Researcher: The target is thioredoxin from Moritella: MNKDIFNVTDASFAQDVLESDVPVVVEFWAEWCEPCKLTGLNLVEAAGEYAGKIKVAKLDIGDNVSTQNKFDVRGVPTLMLFKKGKVEATSVGAMSKMKIFSFIDSAI

The starting nanobody, numbered sequentially along the chain, is: QVQLQESGGGLVQAGGSLRLSCAASGTIYSINGAGWYRQAPGKEREFVATITSSGSTKYADSVKGRFTISRDNAKNTVYLQMNSLKPEDTAVYYCAVQDSGGLNLFYWGQGTQVTVSS

Structure prediction before any mutation:
């Protein structure tokens, strides 16, 4: 069951990400973004490896313009790790499983 | 600096057709992926159609069978053919284009108005 990755929207972002009591890794993605597919698959593995330590979410930048603008997302895929309501780390571009693990480890 | 120019919008009667174009110019390497979105007054921007670098397409359910996205890589241009238009299709249409360069940057067009009268 892929329940460890959930979709967030402009409406849910504050409650699901900013107010989360655990760190949240958010992938900013788009339907037209081919590299987002691989990064998303690697995030499924990260969600499993870090279960209980982080949450993993996805936000479609095409449908969620307010959040895209608020965090100045200009490239996809982009990973942002949110910790206590603040951006702790950002990485732009497709990411391998190892890079995602390193990104998470450096920020939690 | 990449600039996107949408064109082809306008006023059309229900049942009619329009073809939107989104031409990319400036320092773009090439179009990697692209999409069309729309925003009606007082509503959120919504997905309409997308085309990937490999040519795969996807459409919102509300436009399937009526709209076709395509691209002309030689002209760095993306198209949206809109057939059997309905008043509900009235919106500003925006293109989004990802540059194939190494920074994975995407750009939004300025929008073109489509108005469908009954």
């Amino acid at each position: 069951m892929n329940k460890d990755i959930f979709n967030v929207t402009d409406a849910s972002f504050a409650q699901d990400v900013l107010e989360s009591d655990v760190p949240v890794v958010v992938e900013f993605w788009a339907e037209w973004c081919e590299p987002c597919k691989l990064t998303g698959l690697n995030l499924v593995e990260a969600a499993g490896e870090y279960a209980g330590k982080i949450k993993v979410a996805k936000l479609d930048i095409g449908d969620n313009v307010s959040t895209q603008n608020k965090f100045d997302v200009r490239g996809v895929p982009t990973l942002m790790l949110f910790k206590k309501g603040k951006v702790e780390a950002t990485s732009v571009g497709a990411m391998s499983k190892m890079k995602i693990f390193s990104f998470i480890d450096s920020a939690i | 600096q990449v600039q996107l120019q949408e064109s082809g919008g306008g006023l059309v009667q229900a049942g009619g057709s329009l073809r939107l174009s989104c031409a990319a110019s400036g320092t773009i390497y090439s179009i990697n992926g692209a999409g069309w979105y729309r925003q009606a007054p007082g509503k959120e921007r919504e997905f309409v159609a997308t085309i990937t670098s490999s040519g795969s397409t996807k459409y919102a359910d509300s436009v399937k069978g009526r709209f076709t996205i395509s691209r002309d890589n030689a002209k760095n241009t993306v198209y949206l053919q809109m057939n059997s238009l309905k008043p509900e299709d009235t919106a500003v249409y925006y293109c989004a284009v990802q540059d194939s360069g190494g920074l994975n940057l995407f750009y939004w067009g300025q929008g073109t108005q489509v108005t469908v009268s009954s």

Modeller: All structures and outcomes here are computed predictions about the interface, not measurements.

Researcher: What does T52V+S100G do to the nanobody?

Modeller: It is predicted to improve binding greatly and becomes the parent sequence. In CDR2, T52 hydrogen-bonds to target E34. Valine gives up that bond but rests against both E34 and target W32, while binder S54 adds a backbone hydrogen bond to E34. Position 100, in CDR3, makes no lasting contact either way. A nonpolar side chain may suit the edge of W32's ring, but neither substitution is tested alone.

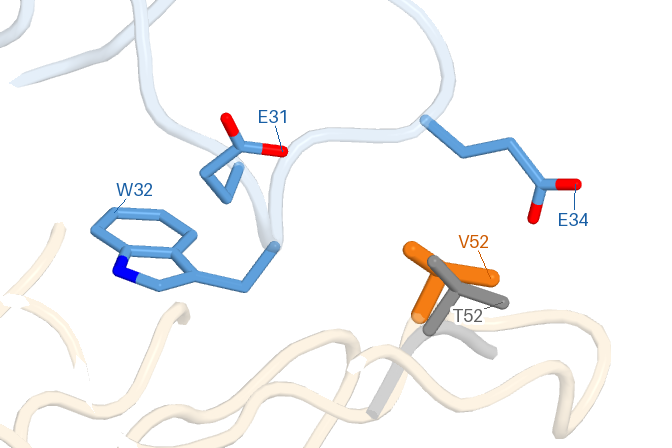
T52V near target E31, W32 and E34, with the old side chain gray, the new one orange and target residues blue. Only one of the repeated predictions is pictured each time, with dashes for its possible hydrogen bonds; only those that persist from model to model count as bonds in the text.

Researcher: And A34E+S54N?

Modeller: This variant underperforms badly in silico, with no reliable pose. Binder A34, in CDR1, only grazes target W32, while S54 hydrogen-bonds to target E34 through both side chain and backbone. Glutamate may be unwelcome beside the tryptophan, or asparagine may fit the serine's site poorly.

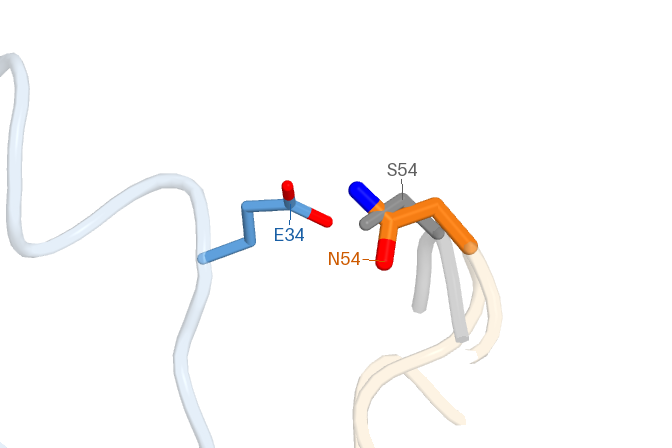
S54N near target E34, with the variant laid onto the parent's pose.

Researcher: What about F106L?

Modeller: It is predicted to impair binding severely. F106, in CDR3, nestles among target W32, I61, Q68, V73, R74, G75 and V76, and pairs its backbone with R74's. With leucine, no dependable pose emerges. Hydrophobicity alone seems insufficient in a pocket that may need a flat ring.

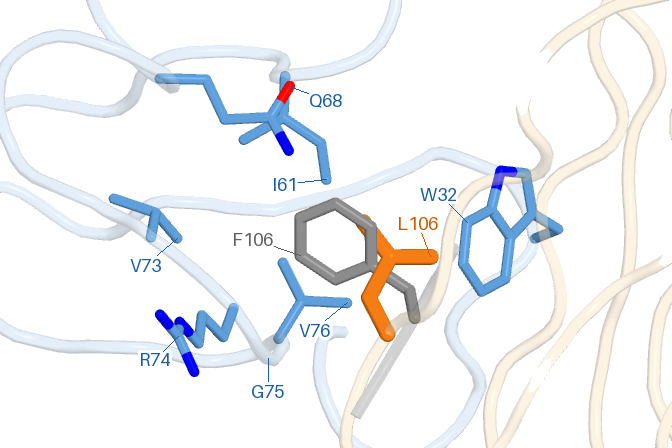
F106L among target W32, I61, Q68 and V73 to V76.

Researcher: How does A34M+S54H fare?

Modeller: It heavily underperforms the parent sequence in silico, and its placement is uncertain. Both side chains grow, so methionine could crowd target W32, or histidine could disturb the hydrogen bonds to target E34.

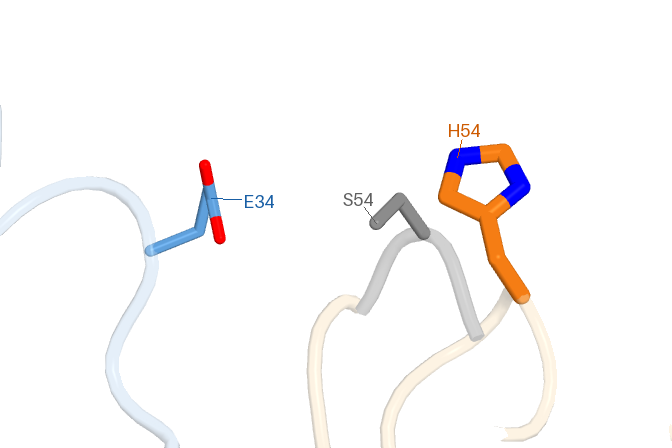
S54H beside target E34.

Researcher: What happens with S53Y?

Modeller: Predicted binding is essentially unchanged, so the parent sequence stays. The side-chain hydrogen bond from CDR2's S53 to target E34 gives way to one from the tyrosine's backbone, and binder T50 gains a bond to the backbone of target W32. These exchanges may roughly cancel, and the new ring finds nothing to lie against.

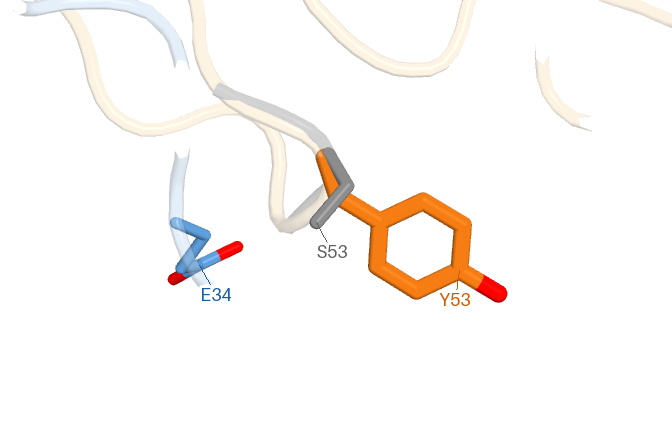
S53Y beside target E34.

Researcher: And N104Y?

Modeller: It outperforms the parent sequence in silico and replaces it. This CDR3 position keeps its backbone hydrogen bond with the backbone of target V76. Asparagine touches target V92, whereas tyrosine spreads over P35, G93 and A94. Those residues offer a shallow, largely nonpolar surface, which a broad ring plausibly covers better than a small amide.

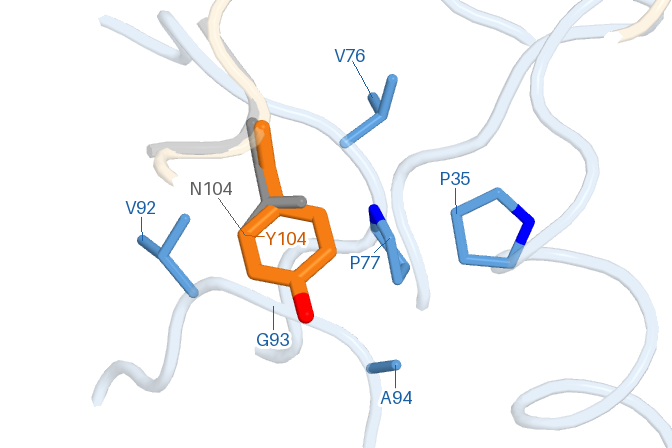
N104Y near target P35, V76, G93 and A94.

Researcher: What does Y104G do?

Modeller: Glycine is predicted to impair binding. The backbone bond to target V76 survives, but the contacts with P35, G93 and A94 vanish, suggesting that the ring itself contributes.

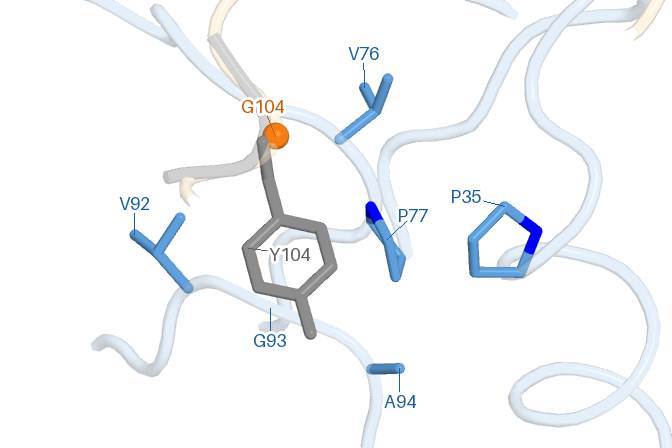
Y104G near target P35, V76, G93 and A94.

Researcher: How about A34Y+L103G?

Modeller: The pair underperforms by a wide margin in silico and yields no trustworthy pose. Binder A34 just brushes target W32, as L103 in CDR3 does target V92, so lost contacts explain little. Tyrosine may be too bulky, or glycine may loosen the loop.

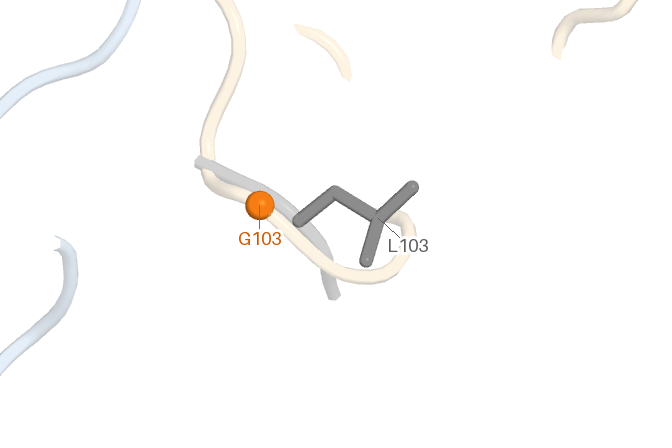
L103G, with no target residue close enough to be drawn.

Researcher: And A96I+Y104L?

Modeller: Together they are predicted to impair binding sharply. At the base of CDR3, isoleucine touches target W32 just as alanine does. L104 keeps the backbone bond to target V76 but loses P35, G93 and A94, and framework W108 loses contact with target I61. The drop exceeds that for Y104G, hinting that isoleucine crowds W32, though the two effects cannot be separated.

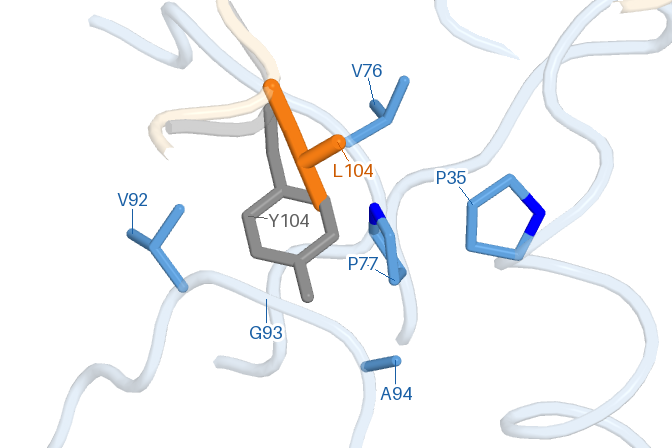
Y104L near target P35, V76, G93 and A94.

Researcher: What comes of A34V+F106Q?

Modeller: In silico it underperforms drastically, without a credible pose. Glutamine replaces the ring in the target's mostly nonpolar pocket with a flexible, polar side chain. That could be enough, although valine also adds bulk beside target W32.

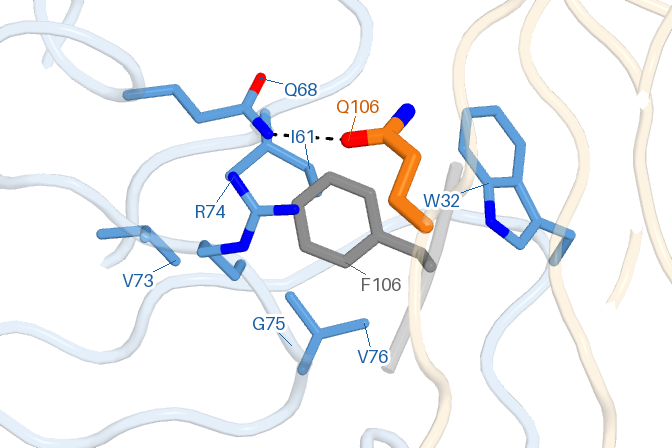
F106Q among target W32, I61, Q68 and V73 to V76.

Researcher: And Y104S?

Modeller: Serine underperforms tyrosine in silico. Like glycine, it preserves the backbone bond to target V76 and leaves P35, G93 and A94 uncovered. A hydroxyl without the ring appears to be no substitute.

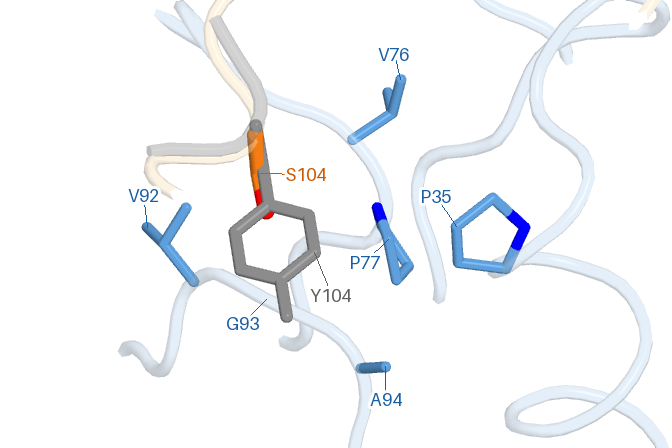
Y104S near target P35, V76, G93 and A94.

Researcher: What about L105P+F106L?

Modeller: This combination is predicted to impair binding greatly, and no pose is convincing. In the parent sequence, L105 leans on target R74, between the residues that pair with the target's backbone. Proline could distort that stretch of CDR3, but F106L alone already causes a large drop.

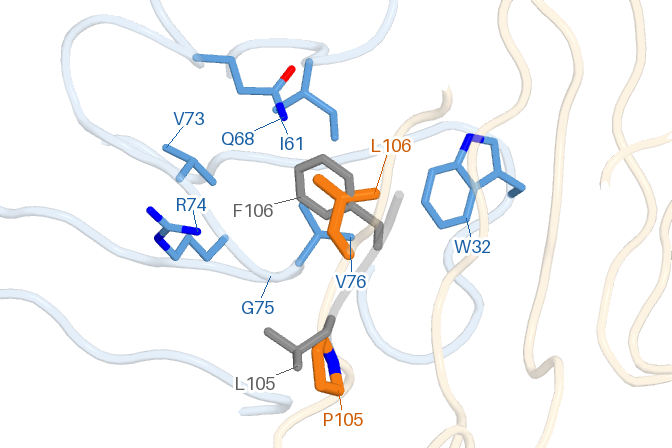
L105P+F106L near target W32, I61 and V73 to V76.

Researcher: How does F106N do?

Modeller: It underperforms steeply in silico. Asparagine keeps the backbone pairing with target R74 and adds hydrogen bonds to W32 and to R74's backbone, but loses the packing with I61, Q68 and V73 to V76. Binder Y104 and W108 pick up contacts, while Y37 loses its hydrogen bond to target W32, Q98 comes away from W32, and W108 from I61. New polar bonds apparently cannot make up for an underfilled pocket.

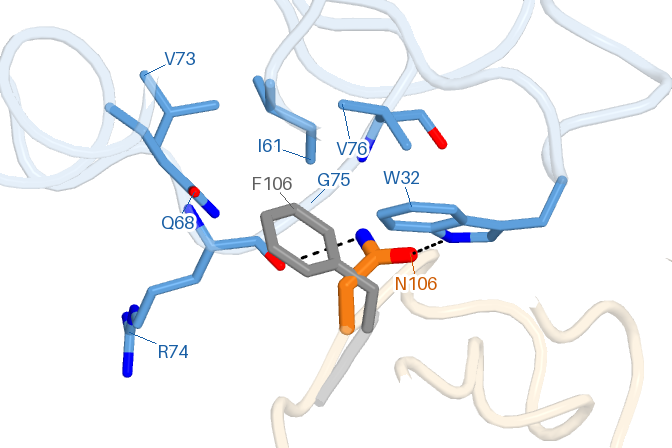
F106N among target W32, I61, Q68 and V73 to V76.

Researcher: And Y104S+F106P?

Modeller: A large impairment of binding is predicted, with no well-defined pose. Both CDR3 rings disappear, and proline lacks the backbone NH that could bond to target R74. Since Y104S alone costs less, proline probably adds to the damage.

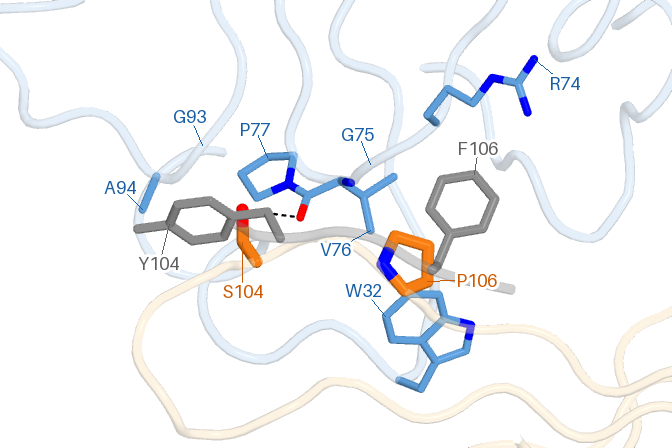
Y104S+F106P near target W32, R74, V76, G93 and A94.

Researcher: What does V52Y+F106D give?

Modeller: The variant strongly underperforms in silico. Y52 still touches target W32 and E34 and adds a hydrogen bond to E31's backbone. D106 bonds to W32 and the backbones of R74 and V76, but no longer reaches I61, Q68 or V73. Binder W108 gains contact with target W32, while Y37 and T50 lose their interactions with it and S53 loses its bond to target E34. Placing a charge in the pocket is a likely cost, though tyrosine may share the blame.

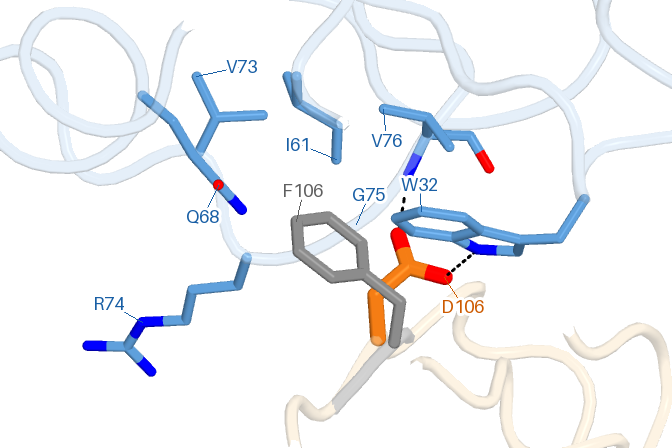
F106D among target W32, I61, Q68 and V73 to V76.

Researcher: How about F106W?

Modeller: Tryptophan is predicted to impair binding severely and leaves the pose unresolved. It is aromatic, but its double ring may be too large for the space between target W32, I61 and V76. With the smaller replacements, this suggests a pocket closely matched to phenylalanine.

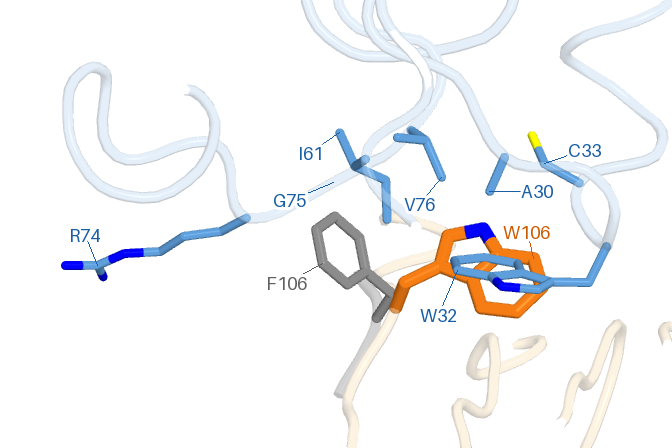
F106W near target W32, C33, I61 and V76, with the variant laid onto the parent's pose.

Researcher: And G35M+F106I?

Modeller: It underperforms dramatically in silico, again without a reliable pose. Binder G35, in CDR1, scarcely meets target W32, and methionine may take up room that W32 needs. Isoleucine, branched rather than flat, may also fill the phenylalanine's pocket poorly.

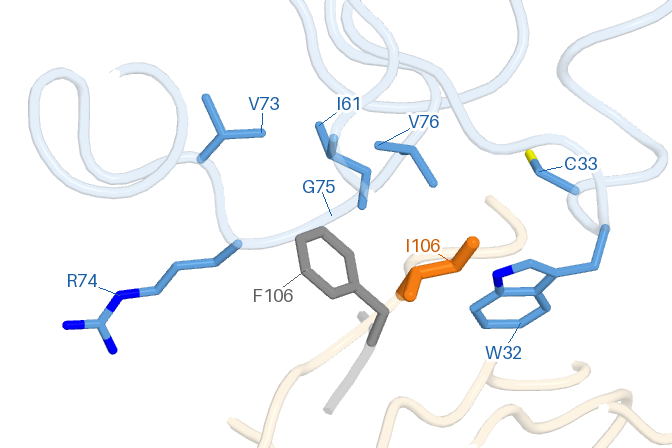
F106I near target W32, C33, I61 and V73 to V76.

Researcher: What does T50A do?

Modeller: It is predicted to improve binding and is carried forward. This CDR2 position lies against target E31 and W32 with either side chain, so the contacts do not explain the gain. Alanine may ease crowding or avoid burying a hydroxyl.

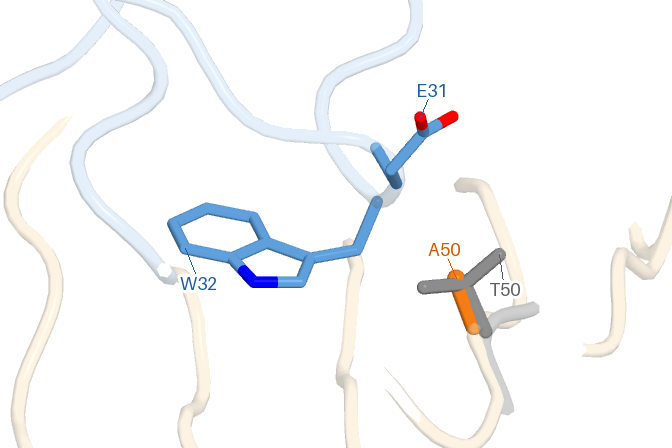
T50A beside target E31 and W32.

Researcher: Which design comes out best overall?

Modeller: The one carrying T50A+T52V+S100G+N104Y, which far outperforms the starting nanobody in silico and has a confidently predicted interface: QVQLQESGGGLVQAGGSLRLSCAASGTIYSINGAGWYRQAPGKEREFVAAIVSSGSTKYADSVKGRFTISRDNAKNTVYLQMNSLKPEDTAVYYCAVQDGGGLYLFYWGQGTQVTVSS

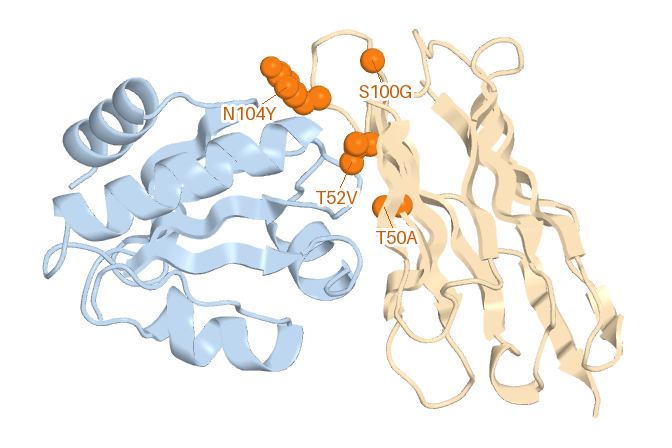
The whole final complex, with the target pale blue, the binder pale orange and side chains that differ from the start as orange spheres.

Researcher: What does this target want from a binder?

Modeller: The predictions favor phenylalanine at binder 106, filling the pocket between target W32, I61 and V73 to V76, and tyrosine at 104, covering target P35 and G93. Both positions also pair with the target's backbone, at R74 and V76 respectively.

Target W32 is the other focus, surrounded by binder Y37, A50, V52, A96 and Q98. Alanine is favored over threonine at 50, and valine looks suitable at 52, though it arrives together with G100. At the acidic rim, the best model has binder S53 and S54 hydrogen-bonding to target E34, and K58 forming a salt bridge with target E31.

The predictions argue against every replacement tried for F106, whether aliphatic, polar, charged or larger, and against removing the ring at 104. Enlarging binder A34, G35, S54 or A96 also looks risky, although that evidence comes only from paired substitutions.